# Fitting a minibinder to a DUF5611 protein

How does a small protein grip a surface where greasy side chains lie among charged ones? That is the problem posed by this site on a DUF5611 domain-containing protein from Methanomicrobiales. A binder has to cover the nonpolar patches while leaving nearby lysines and arginines with either water or a polar partner.

The target sequence: MQEYPIKRGLTKDLETRAVSELKNCFGVAPEKTGKGYRIAFGALKRLDVIIGAGGKTVTIDTESDLSATDVVIIDTNKRFRKFLDAVTGFSTKERVKRAKSAAEG

The starting binder, 83 residues long: SKELIEEFLDIFEEFLQFPVSREKLRKNRKDIVEFLSENPELIEIIEKVVKTFNENVDDEEAENEVDKLMLKVLREIIKKFYQ

Structure prediction before any mutation:
């Protein structure tokens, strides 16, 4: 389970954007859960997206299929990174830098 | 060279979310660093990933290459620690 900050200016409509980007990036309609939204796709048996208070964060929890082929894993991870980029407003490179700073803090 | 491996693992956690949870990777991080540091072939792959990521990750071909290389390293980690 990993919490991701949302870029200033993108906190409004986080929930609507998360739902639309799950459909856009993975091509599947999310199931609403008690805590958020859920999909299954490719190498992800389960991807849960939980909307943080005030739209300031999104929390991701996953269960993965270790038996999936390399092609499926790579495709799934590319879609996941596109999803996070669109929802958070931070690139993968920016998220690496922010995660590194947080782990050291 | 352990500093290089630490940088690789930071990229790894954000770039390849799957198939090992972040908590499992962080729990074993010290042992993973030692394992990777003892394997020259994996160190070469790690150097290429870090270089490619720092130069230009936005290019789709570079991103695909990083994905392939990271998955190769991941398979070795799973084999060592999760078999």
């Amino acid at each position: 389970m990993q919490e991701y900050p949302i870029k200033r200016g993108l906190t409004k409509d986080l929930e609507t954007r998360a739902v639309s980007e799950l459909k856009n990036c993975f091509g599947v309609a999310p199931e609403k859960t008690g805590k958020g939204y859920r999909i299954a796709f490719g190498a992800l048996k389960r991807l849960d997206v939980i909307i943080g208070a005030g739209g300031k964060t999104v929390t991701i929890d996953t269960e993965s299929d270790l038996s999936a082929t390399d092609v499926v894993i790579i495709d799934t991870n590319k879609r996941f990174r596109k999803f996070l980029d669109a929802v958070t407003g931070f690139s993968t490179k920016e998220r690496v830098k922010r995660a590194k700073s947080a782990a050291e803090g | 060279s352990k500093e290089l491996i630490e940088e690789f693992l930071d990229i790894f956690e954000e770039f390849l979310q799957f198939p090992v949870s972040r908590e499992k990777l962080r729990k074993n991080r010290k042992d993973i660093v030692e394992f990777l540091s003892e394997n020259p072939e994996l160190i070469e792959i790690i150097e290429k990933v870090v270089k490619t990521f720092n130069e230009n990750v936005d290019d789709e071909e570079a991103e695909n290459e990083v994905d392939k290389l990271m998955l190769k390293v991941l398979r070795e980690i799973i084999k060592k620690f999760y078999q």

All structures and binding outcomes here come from computation, not measurement.

At the start, the binder's helix 1 lies against target R81, T92, R95 and V96. The following loop reaches target N77 and F80, helix 3 meets target K93, and helix 4 covers target I73 and I74 amid several salt bridges. The starting design is the first running best, and each trial makes its substitutions in the running best of the moment.

## The helices and the loop after helix 1

Would you expect E14->M in helix 1, with L71->Y in helix 4, to loosen the binder's hold? Yes, the predicted hold loosens, and both are dropped. Methionine still lies against target R95 and V96 and reaches A99, but cannot form glutamate's salt bridge to R95. Binder L71 touches target D70, I73 and I74, whereas the bulkier tyrosine keeps only I73. Either loss could be responsible.

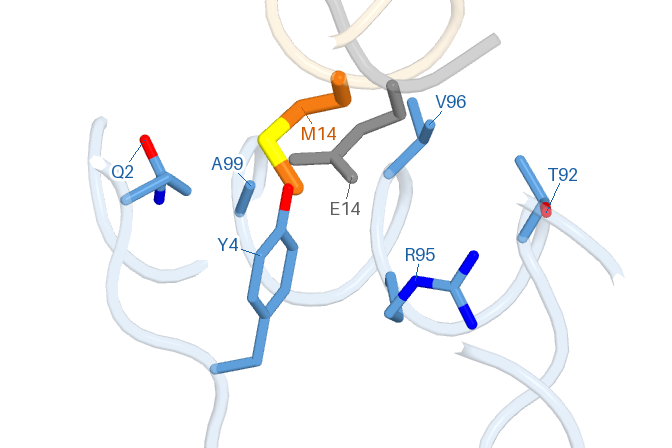
E14->M is shown near target R95, V96 and A99, with the old side chain gray, the new one orange and target residues blue. These views use one predicted model apiece and draw its polar contacts as dashes; the text goes by what most predictions agree on, which may be fewer bonds.

How does F53->I in helix 3, with E60->D in helix 4, measure up to the running best? It probably matches it, so neither is kept. Binder F53 rests on target K93 and V96, and binder E60 pairs with target K78. Neither smaller replacement holds a steady contact, which suggests that these interactions are dispensable.

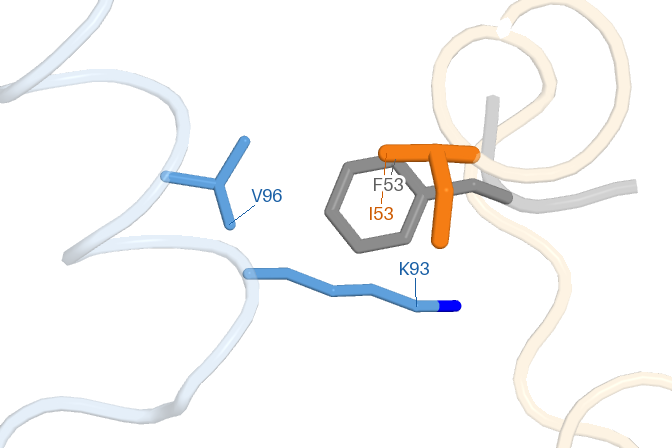
F53->I is shown beside target K93 and V96.

Which binds more tightly, the loop variant F18->N or the running best? Neither, by prediction, and phenylalanine stays. Its ring lies against target A43, I73 and N77, while the small, polar asparagine finds no lasting partner. Binder Q17 also moves its hydrogen bond from target Y4 to T62. The ring apparently matters less than its contacts imply.

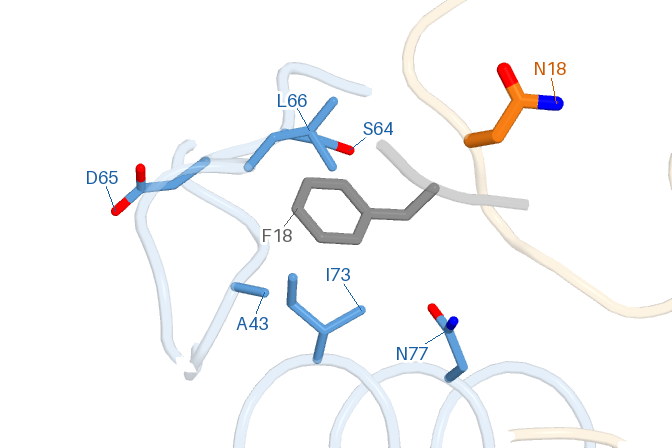
F18->N is shown with target A43, I73 and N77.

Would you expect Q17->Y in the loop, with N64->W in helix 4, to weaken binding? No, the modelled hold is unchanged, and the pair is set aside. Tyrosine stays against target F80, exchanging glutamine's hydrogen bond to target Y4 for one from its backbone to target N77. Tryptophan gives up asparagine's bond to target K78 and, for all its bulk, only grazes target I74.

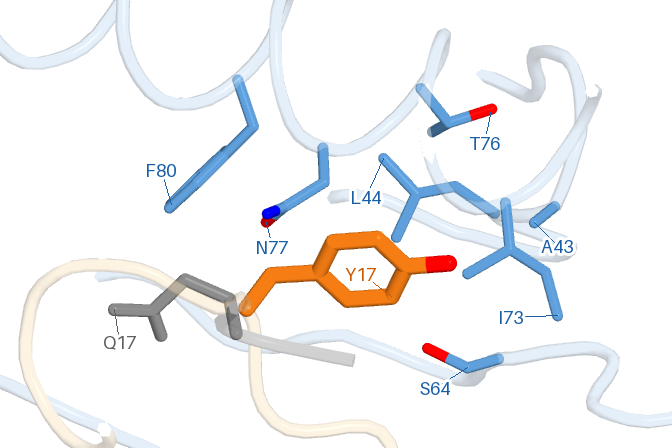
Q17->Y is shown near target N77 and F80.

How does R22->Y in helix 2 affect the binder? It is predicted to perform like the running best, which stands. Tyrosine still touches target Q2 but lacks arginine's hydrogen bond to it. New bonds from binder E14 to target Q2 and from binder E23 to the backbone of target M1 may compensate.

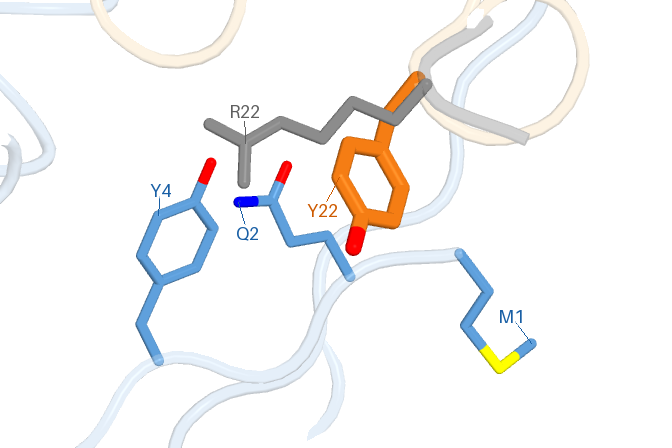
R22->Y is shown with target M1, Q2 and Y4.

Does R26->K in helix 2, with N64->R in helix 4, bind more tightly than the running best? The two look equivalent in the prediction, so nothing is carried forward. Binder R26 only brushes target Q2, leaving lysine little to lose. Arginine at 64 forfeits the hydrogen bond to target K78, a residue of like charge, at no evident cost.

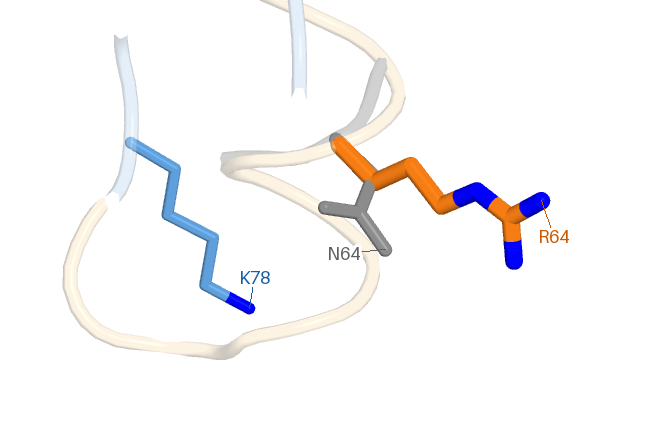
N64->R is shown beside target K78.

Would you expect I11->V in helix 1, with F18->M in the loop, to loosen the grip? No, the computed grip is about the same, and neither is retained. Either residue at 11 just skims target V96. Flexible methionine settles against target L44, T76, N77 and F80, with backbone hydrogen bonds to target S64 and N77, but this different fit brings no clear gain.

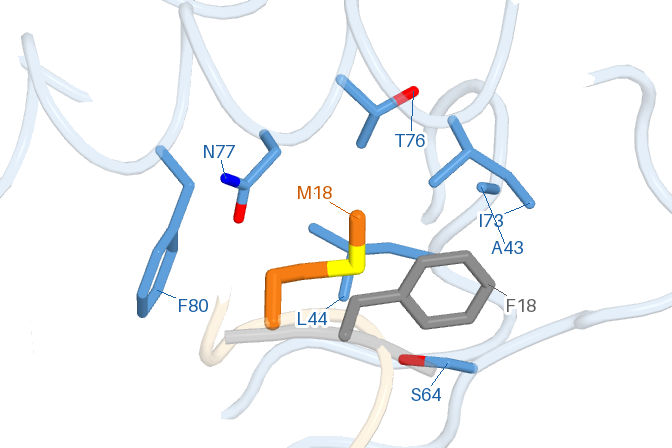
F18->M is shown among target L44, S64, T76, N77 and F80.

How does F53->E in helix 3 compare with the running best? It probably performs equally, and phenylalanine remains. A salt bridge to target K93 replaces the ring's contact with target K93 and V96, while binder F15 picks up V96. This position seems to tolerate quite different chemistries.

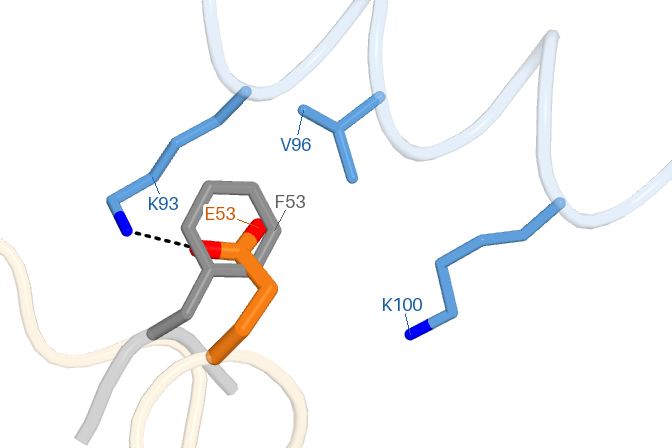
F53->E is shown near target K93, V96 and K100.

Which holds more tightly, the running best or a variant with F15->Y at the end of helix 1 and Q17->P in the loop? Neither is predicted to lead, so the running best stays. Tyrosine preserves phenylalanine's contacts with target R81 and T92 and adds hydrogen bonds to target N77 and R81. Proline keeps target F80 but loses the bond to target Y4. The effects may be small, or may cancel.

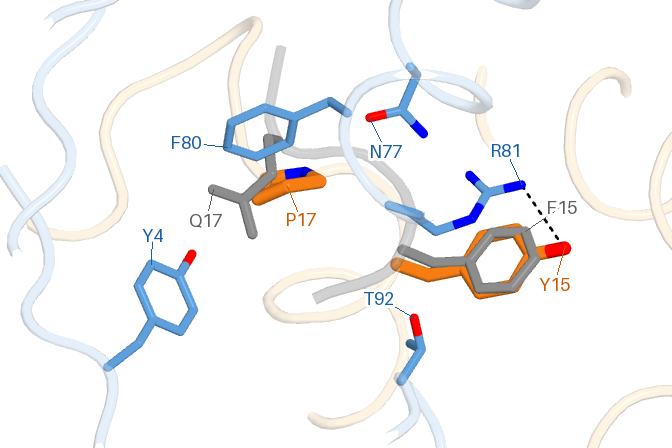
F15->Y and Q17->P are shown with target Y4, N77, F80, R81 and T92.

Would you expect F18->Y in the loop to loosen the hold? No, the predicted hold is unchanged, and the substitution is left behind. The hydroxylated ring loses phenylalanine's contacts with target A43, I73 and N77, and the residue instead makes a backbone hydrogen bond to target S64. Again, position 18 appears undemanding.

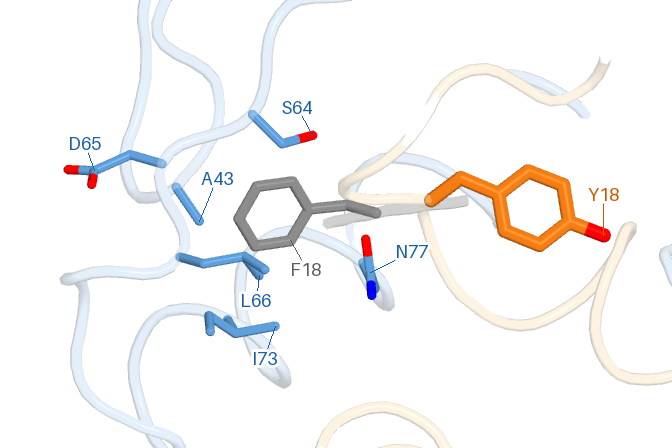
F18->Y is shown near target A43, S64, I73 and N77.

How does F15->W in helix 1, with L16->Y in the loop, fare against the running best? It probably outperforms it, and the variant becomes the new running best. Tryptophan keeps the contacts with target R81 and T92 and the backbone bond to R81. Tyrosine touches target N77, as leucine does, and extends to target I73. Nearby, binder P19 takes over contact with target I73 from binder F18, whose backbone now bonds to target N77. A broad indole can suit arginine's flat, charged group, but neither substitution can be credited alone.

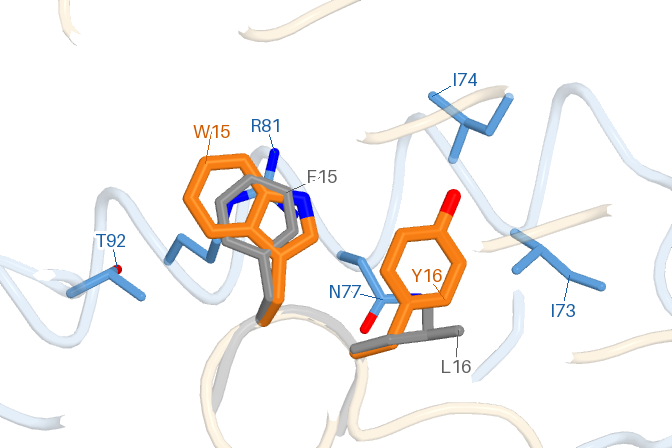
F15->W and L16->Y are shown with target I73, N77, R81 and T92.

## Helix 4 and the loop before it

Which binds more tightly, the helix 4 variant with E63->I and N64->D or the running best? They look equivalent in the model, and the pair is not kept. Isoleucine loses glutamate's salt bridge to target R81, while aspartate turns a hydrogen bond with target K78 into a salt bridge, possibly an even trade. Binder E14 also loses its bridge to target R95 without a net penalty.

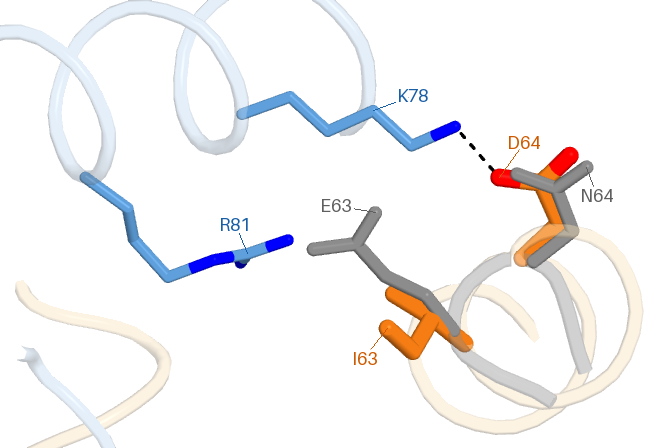
E63->I and N64->D are shown beside target K78 and R81.

Would you expect N56->H, in the loop after helix 3, to weaken the hold? No, computed binding is unchanged, and asparagine stays. It makes only glancing contact with target K93, and histidine has no steady partner, so little seems to be at stake here.

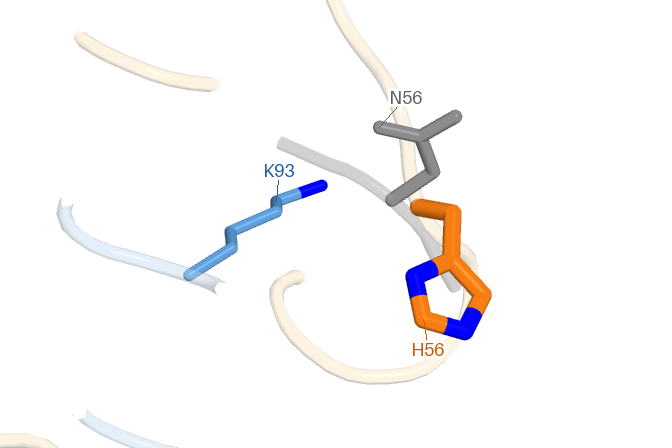
N56->H is shown near target K93.

What do L71->I and R75->A in helix 4 do for the binder? Together they probably outperform the running best, and both are carried forward. Isoleucine retains leucine's contacts with target D70, I73 and I74. Alanine abandons arginine's salt bridge to target D70 and its bond to the backbone of target A68. Meanwhile binder L74 reaches target I73, binder Y16 moves from target I73 to I74, and the backbone of binder N54 bonds to target K93. A better nonpolar fit may outweigh the lost charge pair, though neither substitution is tested separately.

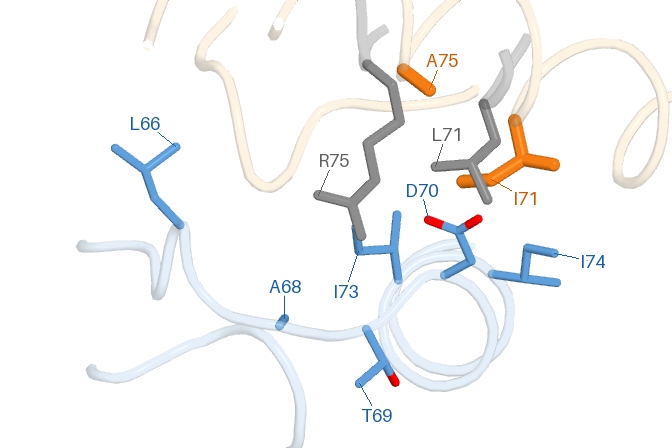
L71->I and R75->A are shown with target A68, D70, I73 and I74.

## Where helix 1 meets the loop

Which binds more tightly, the helix 1 variant W15->Q or the running best? The running best does, by a large predicted margin, and tryptophan stays. Glutamine still touches target R81 and keeps the backbone bond to it, but loses target T92. Since this substitution comes alone, it points to the aromatic side chain spanning both target residues as a major support of the interface.

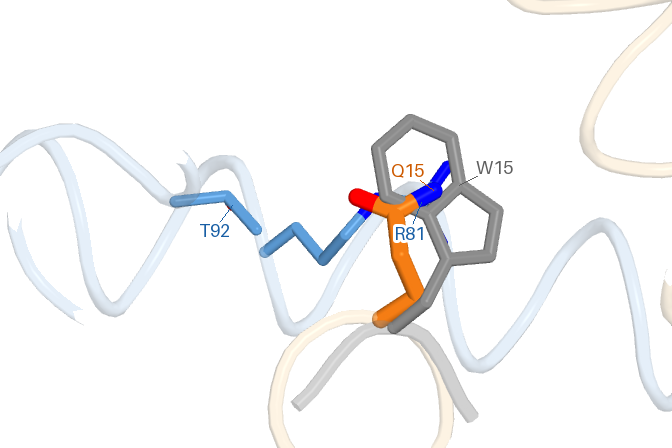
W15->Q is shown beside target R81 and T92.

Would you expect Q17->I in the loop to loosen the hold? Yes, the modelled hold loosens, and isoleucine is discarded. Contact with target F80 and the backbone bond to target N77 survive, while the hydrogen bond to target Y4 goes. Earlier variants lose that bond without a net cost, so the contacts alone do not explain this result. Isoleucine's branching close to the backbone may suit the loop poorly.

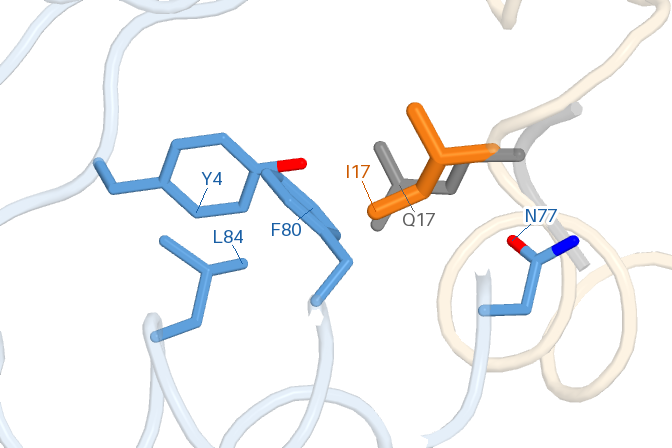
Q17->I is shown with target Y4, N77, F80 and L84.

How does I11->V with E14->P, both in helix 1, compare with the running best? It probably falls far short, and both are dropped. Valine rests on target V96 and K100, where isoleucine only grazes V96. Proline touches target R95 and V96 but lacks glutamate's salt bridge, and the binder shifts on the target. Proline is the likelier culprit, since it cannot donate a helical backbone hydrogen bond and I11->V is tolerated in an earlier pairing.

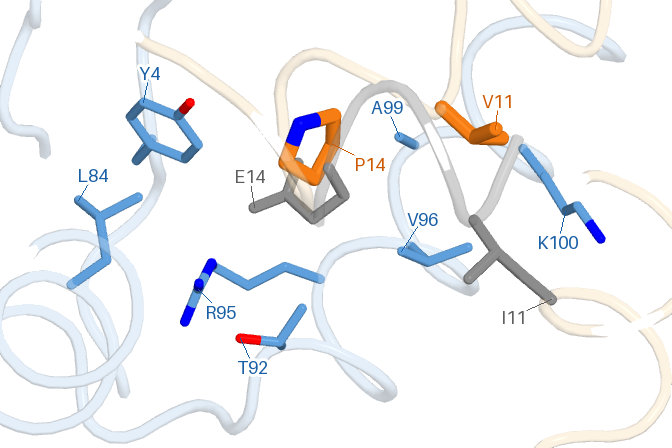
I11->V and E14->P are shown near target R95, V96 and K100.

Which binds more tightly, the loop variant Q17->P or the running best? The proline variant is predicted to, and it becomes the running best. Proline stays against target F80, although glutamine's hydrogen bond to target Y4 and its backbone bond to target N77 both disappear. No new contact explains the gain. Proline may stiffen the loop in a useful shape, but its earlier neutral showing with F15->Y suggests that any benefit depends on the surrounding residues.

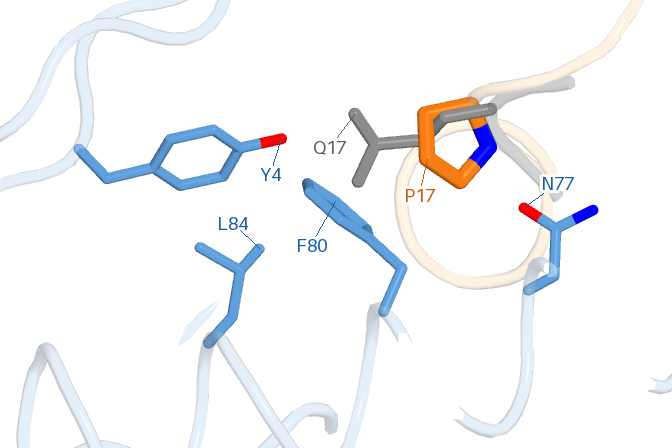
Q17->P is shown with target Y4, N77, F80 and L84.

## The whole interface

The best design overall carries F15->W, L16->Y, Q17->P, L71->I and R75->A. It is predicted to bind far better than the start, and its interface is modelled with confidence.

Its sequence: SKELIEEFLDIFEEWYPFPVSREKLRKNRKDIVEFLSENPELIEIIEKVVKTFNENVDDEEAENEVDKLMIKVLAEIIKKFYQ

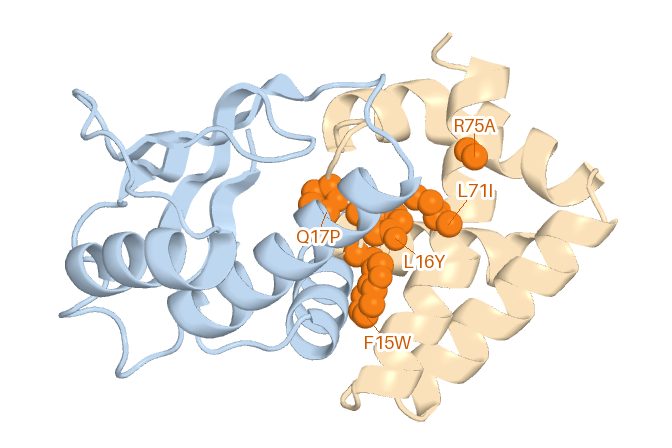
The final complex is shown with the target pale blue, the binder pale orange and the side chains that differ from the start as orange spheres.

What does this target want from a binder? The predictions favor a large aromatic side chain at binder position 15, lying against target R81 and T92. With tryptophan there, they favor a loop that places tyrosine at 16 against target N77 and proline at 17 against target F80. On helix 4, they favor isoleucine at 71 over target I73 and I74, paired with a small alanine at 75.

Acidic binder residues border these contacts, with E14 meeting target R95 and E63 and D67 meeting target R81, though no single salt bridge is shown to be essential. Binder positions 18, 22, 53, 56 and 64 accept the replacements tried without clear gain or loss.

The predictions argue against glutamine at 15 and isoleucine at 17. Less certainly, because the evidence comes from paired substitutions, they also argue against proline within helix 1 at 14, and against combining methionine at 14 with tyrosine at 71.